User: What surface does my minibinder cover on this Runella protein, an Immunity protein 35 domain-containing protein?

Target: MLIAVCQTYCVGQKKQQKLSKNKMVDYYQARTIALEKMATFSPAIDVVLWEEQTITKPYGWIFMFTTEKYIETRNPNDTRPGTPAIIVEYQTGLATETPSSVPLETFLKEFEKKFQPKY

Starting binder: MIYPVAFSYKEGDEWRVEEVEYEVKDEDELIEAAADYALEKYPDVAAILIPSKDGKMYVLVKLKDGSLRIMRVR

A model of the two together, with the target as the first chain:
């Protein structure tokens, strides 16, 4: 029970950092947003964030998710089909779920048009 | 052992981070202590970053219904 661990709990040092008011997010906040998005999306999945596969972009990050078993075995049968990636834009914290119906690279070509200067 | 835990939460429209050190015997006890603290202290969405030496990380995400879901980072 959670109460039992309070007796080993130490509150001697707390640090609180004030964050920017311009809605920009850093990597750790973006990761939290992606995890929250994935958690609300798949109540029955057992996926983990595969952090070494995170793609860094000028506009933010693309967080990749898969099963623990696939990470260990690299066996395609251990994947979970339909698992999306989560794109988080650094300027807004806006999170976008990628569709599982198209390759990621195909979706990104359309998604990234909004960050490109026209003509 | 002493484990540093970071609590990432929103206060209004601003993100904040609180760091707390826990003296517990293992990661299971750490997760329970951090979850109890987060449920008591943060009524909004919170994520708890629990780093470990082997590169595993547990993240507890508070859902809008008030429940906690354990997510992992590898």
């Amino acid at each position: 029970m959670l109460i039992a661990v309070c007796q080993t709990y130490c509150v001697g040092q707390k640090k609180q950092q004030k964050l920017s008011k311009n809605k920009m997010v850093d990597y750790y906040q973006a990761r939290t947003i992606a995890l929250e998005k994935m958690a609300t999306f798949s109540p029955a999945i057992d996926v983990v964030l595969w952090e070494e596969q995170t793609i860094t972009k000028p506009y933010g990050w693309i967080f990749m998710f898969t099963t623990e078993k696939y990470i260990e075995t690299r066996n395609p049968n251990d994947t979970r089909p339909g698992t999306p990636a989560i794109i988080v834009e650094y300027q807004t914290g806006l999170a976008t779920e990628t569709p599982s119906s198209v390759p990621l690279e195909t979706f990104l070509k359309e998604f990234e048009k909004k960050f490109q200067p026209k003509y | 052992m002493i484990y540093p835990v970071a609590f990432s939460y929103k206060e209004g429209d601003e993100w904040r981070v609180e760091e707390v050190e826990y003296e517990v015997k293992d990661e299971d006890e750490l997760i329970e202590a951090a979850a109890d603290y987060a449920l008591e202290k943060y009524p909004d969405v919170a994520a708890i970053l629990i780093p470990s030496k082997d590169g595993k990380m547990y993240v507890l995400v508070k859902l809008k219904d008030g429940s906690l879901r354990i997510m992992r980072v590898r």

Expert: It covers a helical face and a neighboring strand. Binder W15 rests on target Q29, T32 and I33, while binder V59, V61, L63 and M71 cover the patch around target L35 and A39. The binder's fifth strand pairs with the target backbone at L49 and E51. All structures and binding effects here are computed, with nothing measured experimentally.

User: What do the binder mutations E19Q, E23H and L63R do?

Expert: They are predicted to weaken binding. L63 sits against target A39, where a long, charged arginine may fit poorly, while E19 and E23 only graze the target. The variant has no reliable pose, so the cause is uncertain.

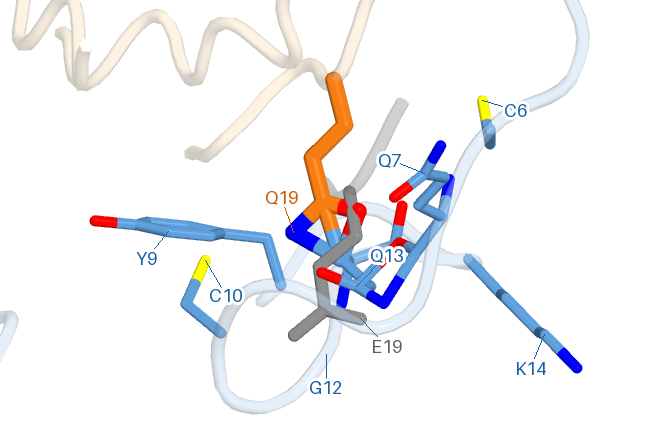
E19Q near target Q13 and K14, with the old side chain gray, the new one orange and target residues blue. Dashes in these pictures mark polar contacts in a single prediction; the description keeps to bonds found in a majority of the models.

User: Back on the starting sequence, what about E23Q, E29A and L63F?

Expert: Predicted affinity is much lower, and the binder's placement is uncertain. E29, on the binder's helix, has no lasting contact to lose. Phenylalanine keeps position 63 hydrophobic but may be too bulky beside target A39, though this round doesn't isolate it.

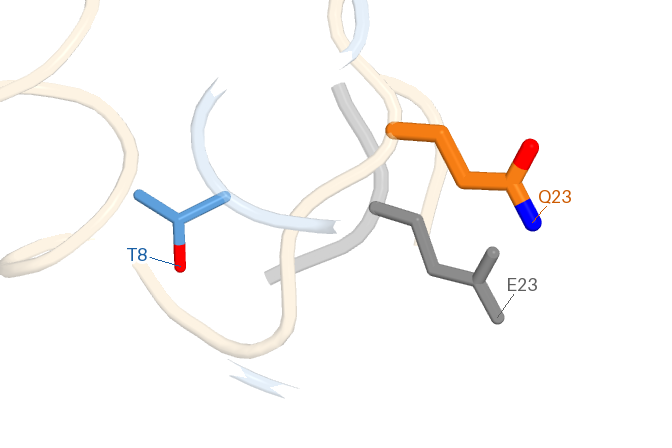
E23Q beside target T8.

User: And K62T, R69V and R72Y?

Expert: The calculation strongly disfavors them. In the parent sequence, K62 brushes target E36, R69 hydrogen-bonds to the target backbone at A39, S42 and I45, and R72 forms a salt bridge with target E68. No dependable pose emerges, but valine's side chain cannot hydrogen-bond and tyrosine lacks the charge.

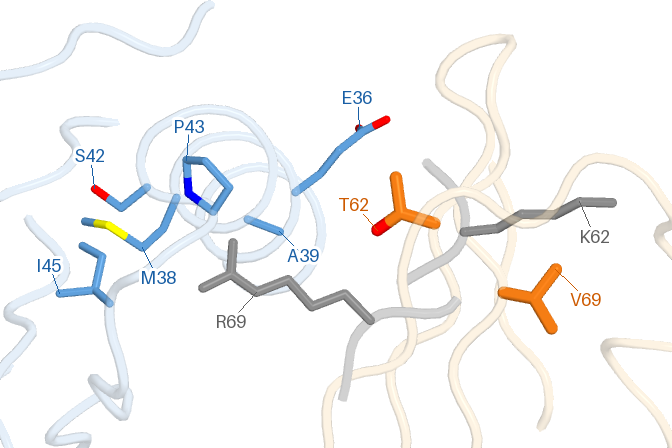
R69V and K62T laid onto the parent pose, near target E36, A39, S42 and I45.

User: How do V17I, E32K and M71V fare?

Expert: This variant is predicted to bind worse, with no settled pose. V17 and E32 make little or no contact, whereas M71 lies across target L35, M38 and A39. The shorter valine may underfill that hydrophobic patch.

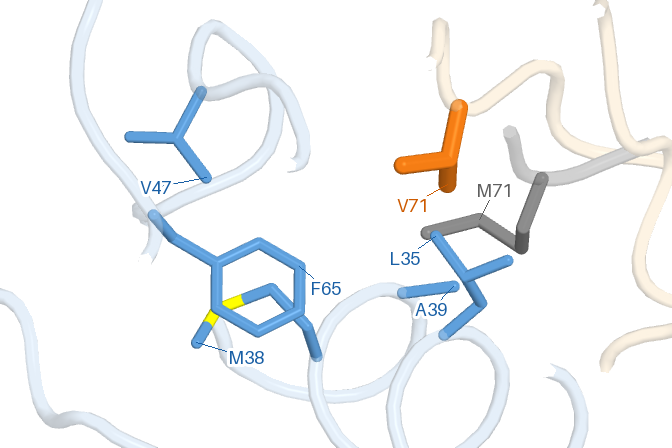
M71V with target L35, M38 and A39.

User: What about V20W, R69F and R74K?

Expert: They are predicted to weaken binding greatly. V20 is peripheral, but R74 lies against target V48 and I71 and forms salt bridges with target E68 and E72. Lysine keeps the charge without arginine's broad hydrogen-bonding group, and phenylalanine cannot replace R69's hydrogen bonds. Either could matter, as the new contacts are unresolved.

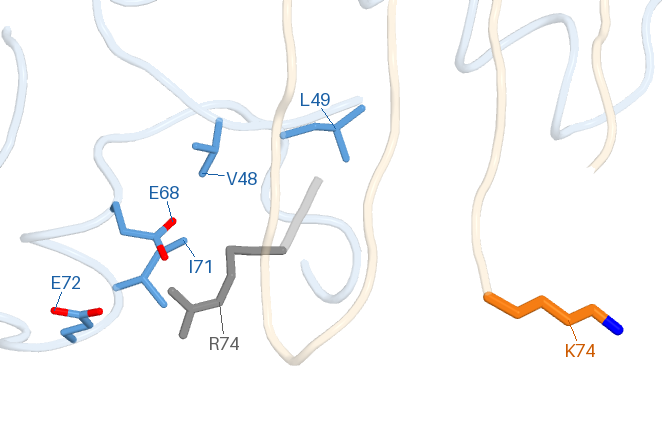
R74K laid onto the parent pose, near target V48, E68, I71 and E72.

User: What does R72P do alone?

Expert: Predicted affinity is far lower, with no trustworthy pose. Proline cannot form the salt bridge to target E68 and lacks a backbone NH, so it probably also disrupts strand pairing with target L49.

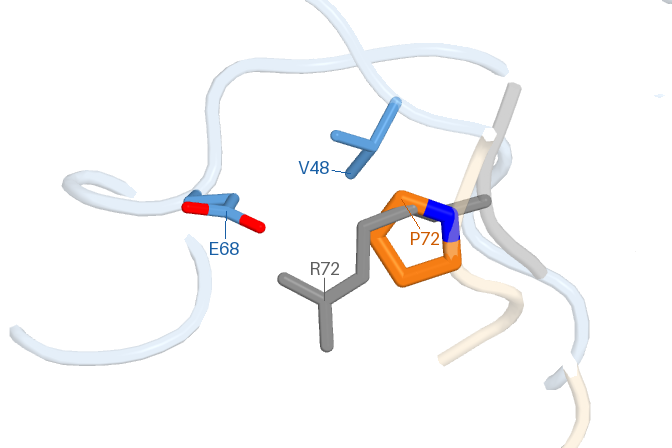
R72P beside target V48 and E68.

User: And R69L alone?

Expert: It is predicted to bind much more weakly. The variant cannot be placed reliably, but the result suggests that hydrophobic contact with target A39 and P43 cannot substitute for arginine's hydrogen bonds to the target backbone.

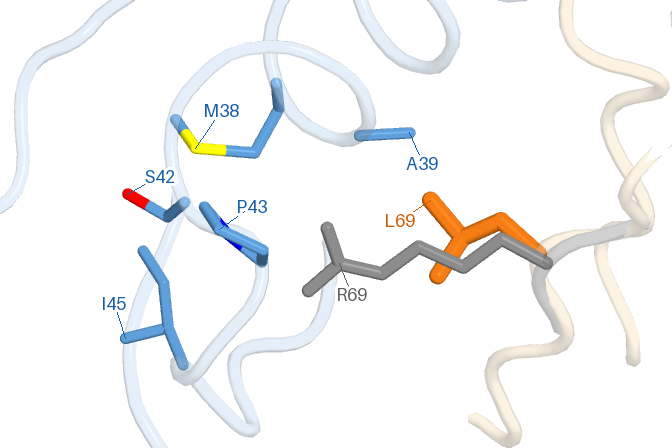
R69L laid onto the parent pose, near target A39, S42, P43 and I45.

User: What happens with A46R?

Expert: It is predicted to strengthen binding greatly. Alanine, on the third strand, has no consistent target contact, whereas arginine reaches target E36 to form a salt bridge. That pairing apparently outweighs the loss of R69's hydrogen bond to target S42. A46R joins the parent sequence.

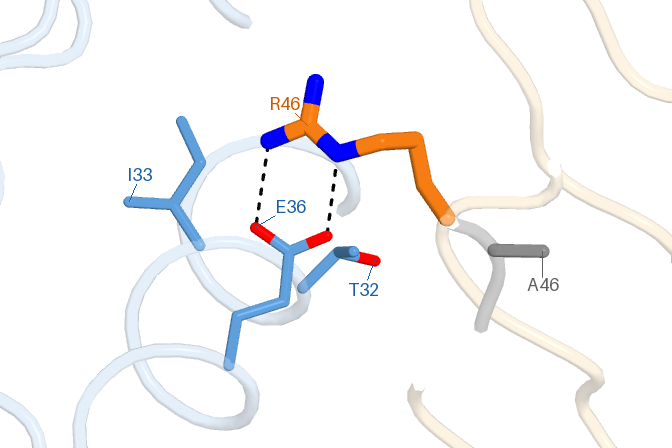
A46R with target T32, I33 and E36.

User: On that parent sequence, what does S8F do?

Expert: It is disfavored by the calculation. Serine, on the first strand, makes no regular contact. Phenylalanine meets target Y28 and Q29, but binder L63 loses touch with target A39, possibly a poor trade. The parent keeps serine.

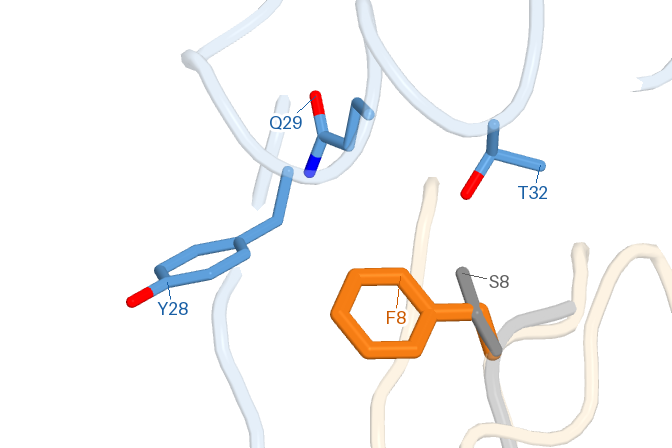
S8F near target Y28, Q29 and T32.

User: How about W15Y, V17T and E23D?

Expert: The variant is predicted to bind far worse. The binder shifts, and Y15 keeps none of tryptophan's contacts with target Q29, T32 and I33, a plausible cause. T17 only skims target K18 and L19, and position 23 stays out of contact.

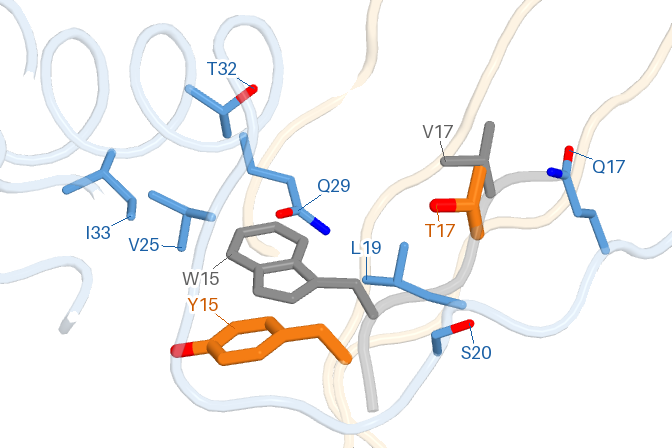
W15Y and V17T near target L19, Q29, T32 and I33.

User: And E18R, Y22R and R74E?

Expert: Predicted affinity is much lower. Positions 18 and 22 make no stable contact before or after. In a shifted pose, E74 retains only the backbone bond to target L49. An acid near target E68 and E72 is probably repelled, although the other mutations may contribute.

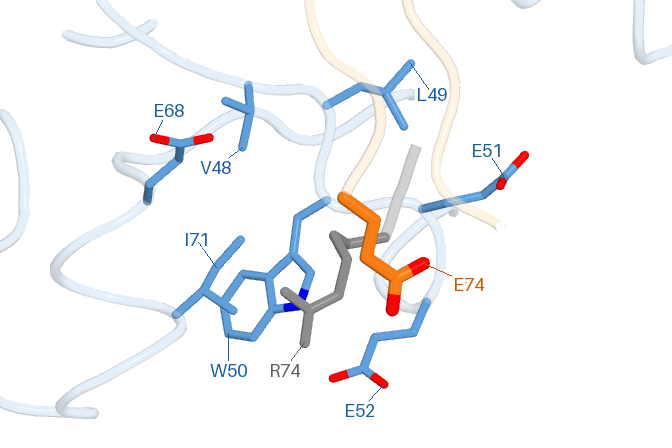
R74E with target V48, L49, E51, E68 and I71.

User: What does V73I do?

Expert: It is predicted to bind more weakly. Isoleucine keeps valine's contacts with target L49 and E51 and adds target R31 and L35, so the contacts alone don't explain this. The binder moves, perhaps to accommodate the extra bulk.

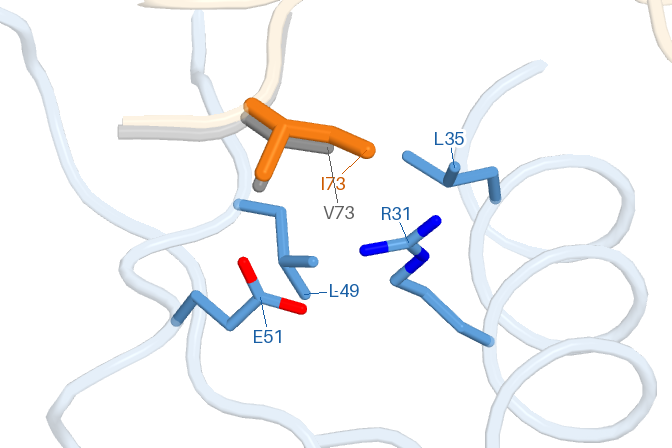
V73I among target R31, L35, L49 and E51.

User: What about R16F, E23D and M57E?

Expert: Together they are strongly disfavored by the calculation. Previously uninvolved, position 16 now touches target K18 and position 23 makes a backbone bond to target Y9. E57 turns methionine's packing against target R31 into a salt bridge. These apparent gains leave the outcome unexplained.

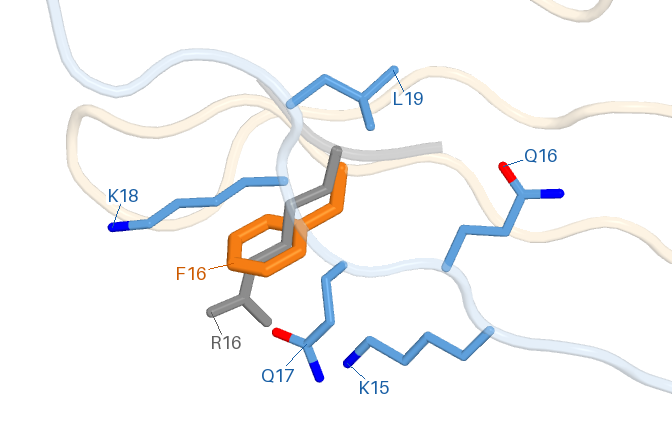
R16F beside target Q17, K18 and L19.

User: And E14R, R46L and R69D?

Expert: They are predicted to weaken binding sharply, leaving no credible pose. E14 has no persistent contact, but leucine cannot keep R46's salt bridge to target E36, and aspartate cannot donate R69's hydrogen bond to target A39. Both losses may contribute.

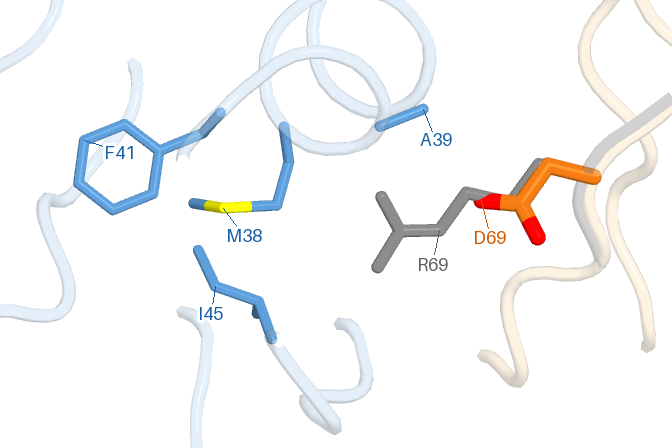
R69D laid onto the parent pose, near target M38, A39, F41 and I45.

User: How does W15F fare alone?

Expert: Predicted affinity is lower. Phenylalanine keeps target Q29 but loses T32 and I33, the pose changes, and binder A47 also leaves target T32. As with tyrosine, the smaller ring seems unable to span this patch.

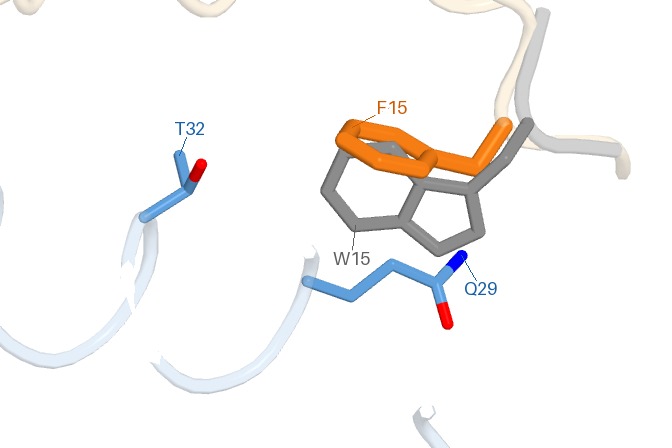
W15F near target Q29 and T32, with the old binder laid onto the new pose.

User: What about S8F, E23D and M57E together?

Expert: This combination is predicted to bind more tightly and becomes the parent sequence. In a shifted pose, F8 gains contact with target Y28, while position 23 stays uninvolved. E57 replaces methionine's packing with a salt bridge to target R31, despite lying near the like-charged target E51. S8F is disfavored alone, as are the other two alongside R16F, so the benefit appears to depend on the combination.

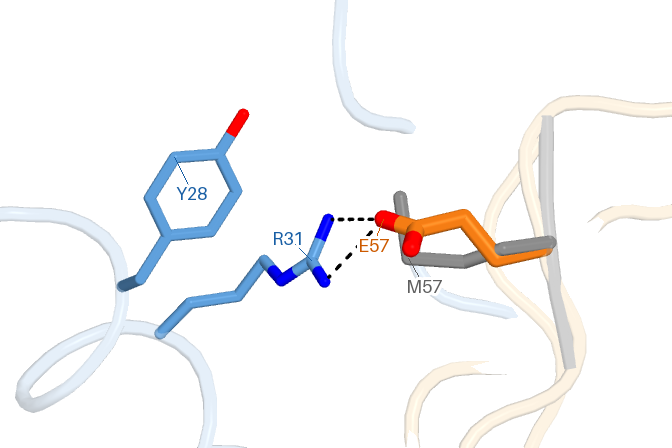
M57E with target Y28 and R31.

User: Which design is best overall, and what does this target want?

Expert: The design carrying S8F, E23D, A46R and M57E is best, and it is predicted to bind far better than the start.

Its sequence: MIYPVAFFYKEGDEWRVEEVEYDVKDEDELIEAAADYALEKYPDVRAILIPSKDGKEYVLVKLKDGSLRIMRVR

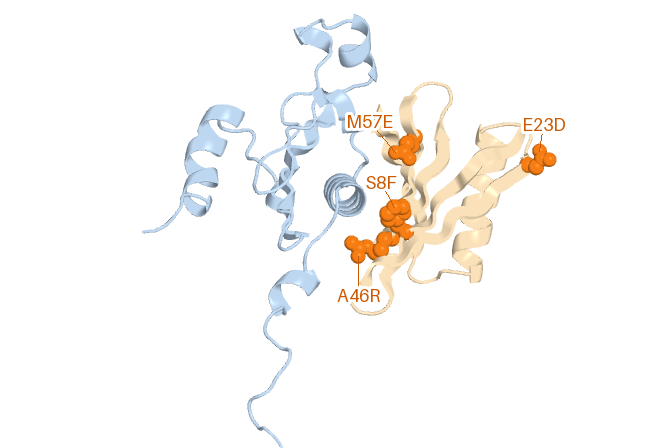
The final complex, with the target pale blue, the binder pale orange and side chains that differ from the start as orange spheres.

The predictions favor an intact fifth strand paired with target L49 and E51, with binder R72 and R74 facing target E68. They also favor arginine at binder position 46 to reach target E36, arginine at 69 to hydrogen-bond to the backbone of target A39, and tryptophan's large ring at 15. Hydrophobic V59, V61, L63 and M71 cover target L35 and A39, and valine is preferred to isoleucine at binder position 73. Binder F8 and E57 are favored as a set with D23.

The calculations argue against proline in the pairing strand, smaller rings at 15 and replacing the interface arginines. Less certainly, since those rounds mix mutations, they also discourage larger residues at 63 and a shorter one at 71.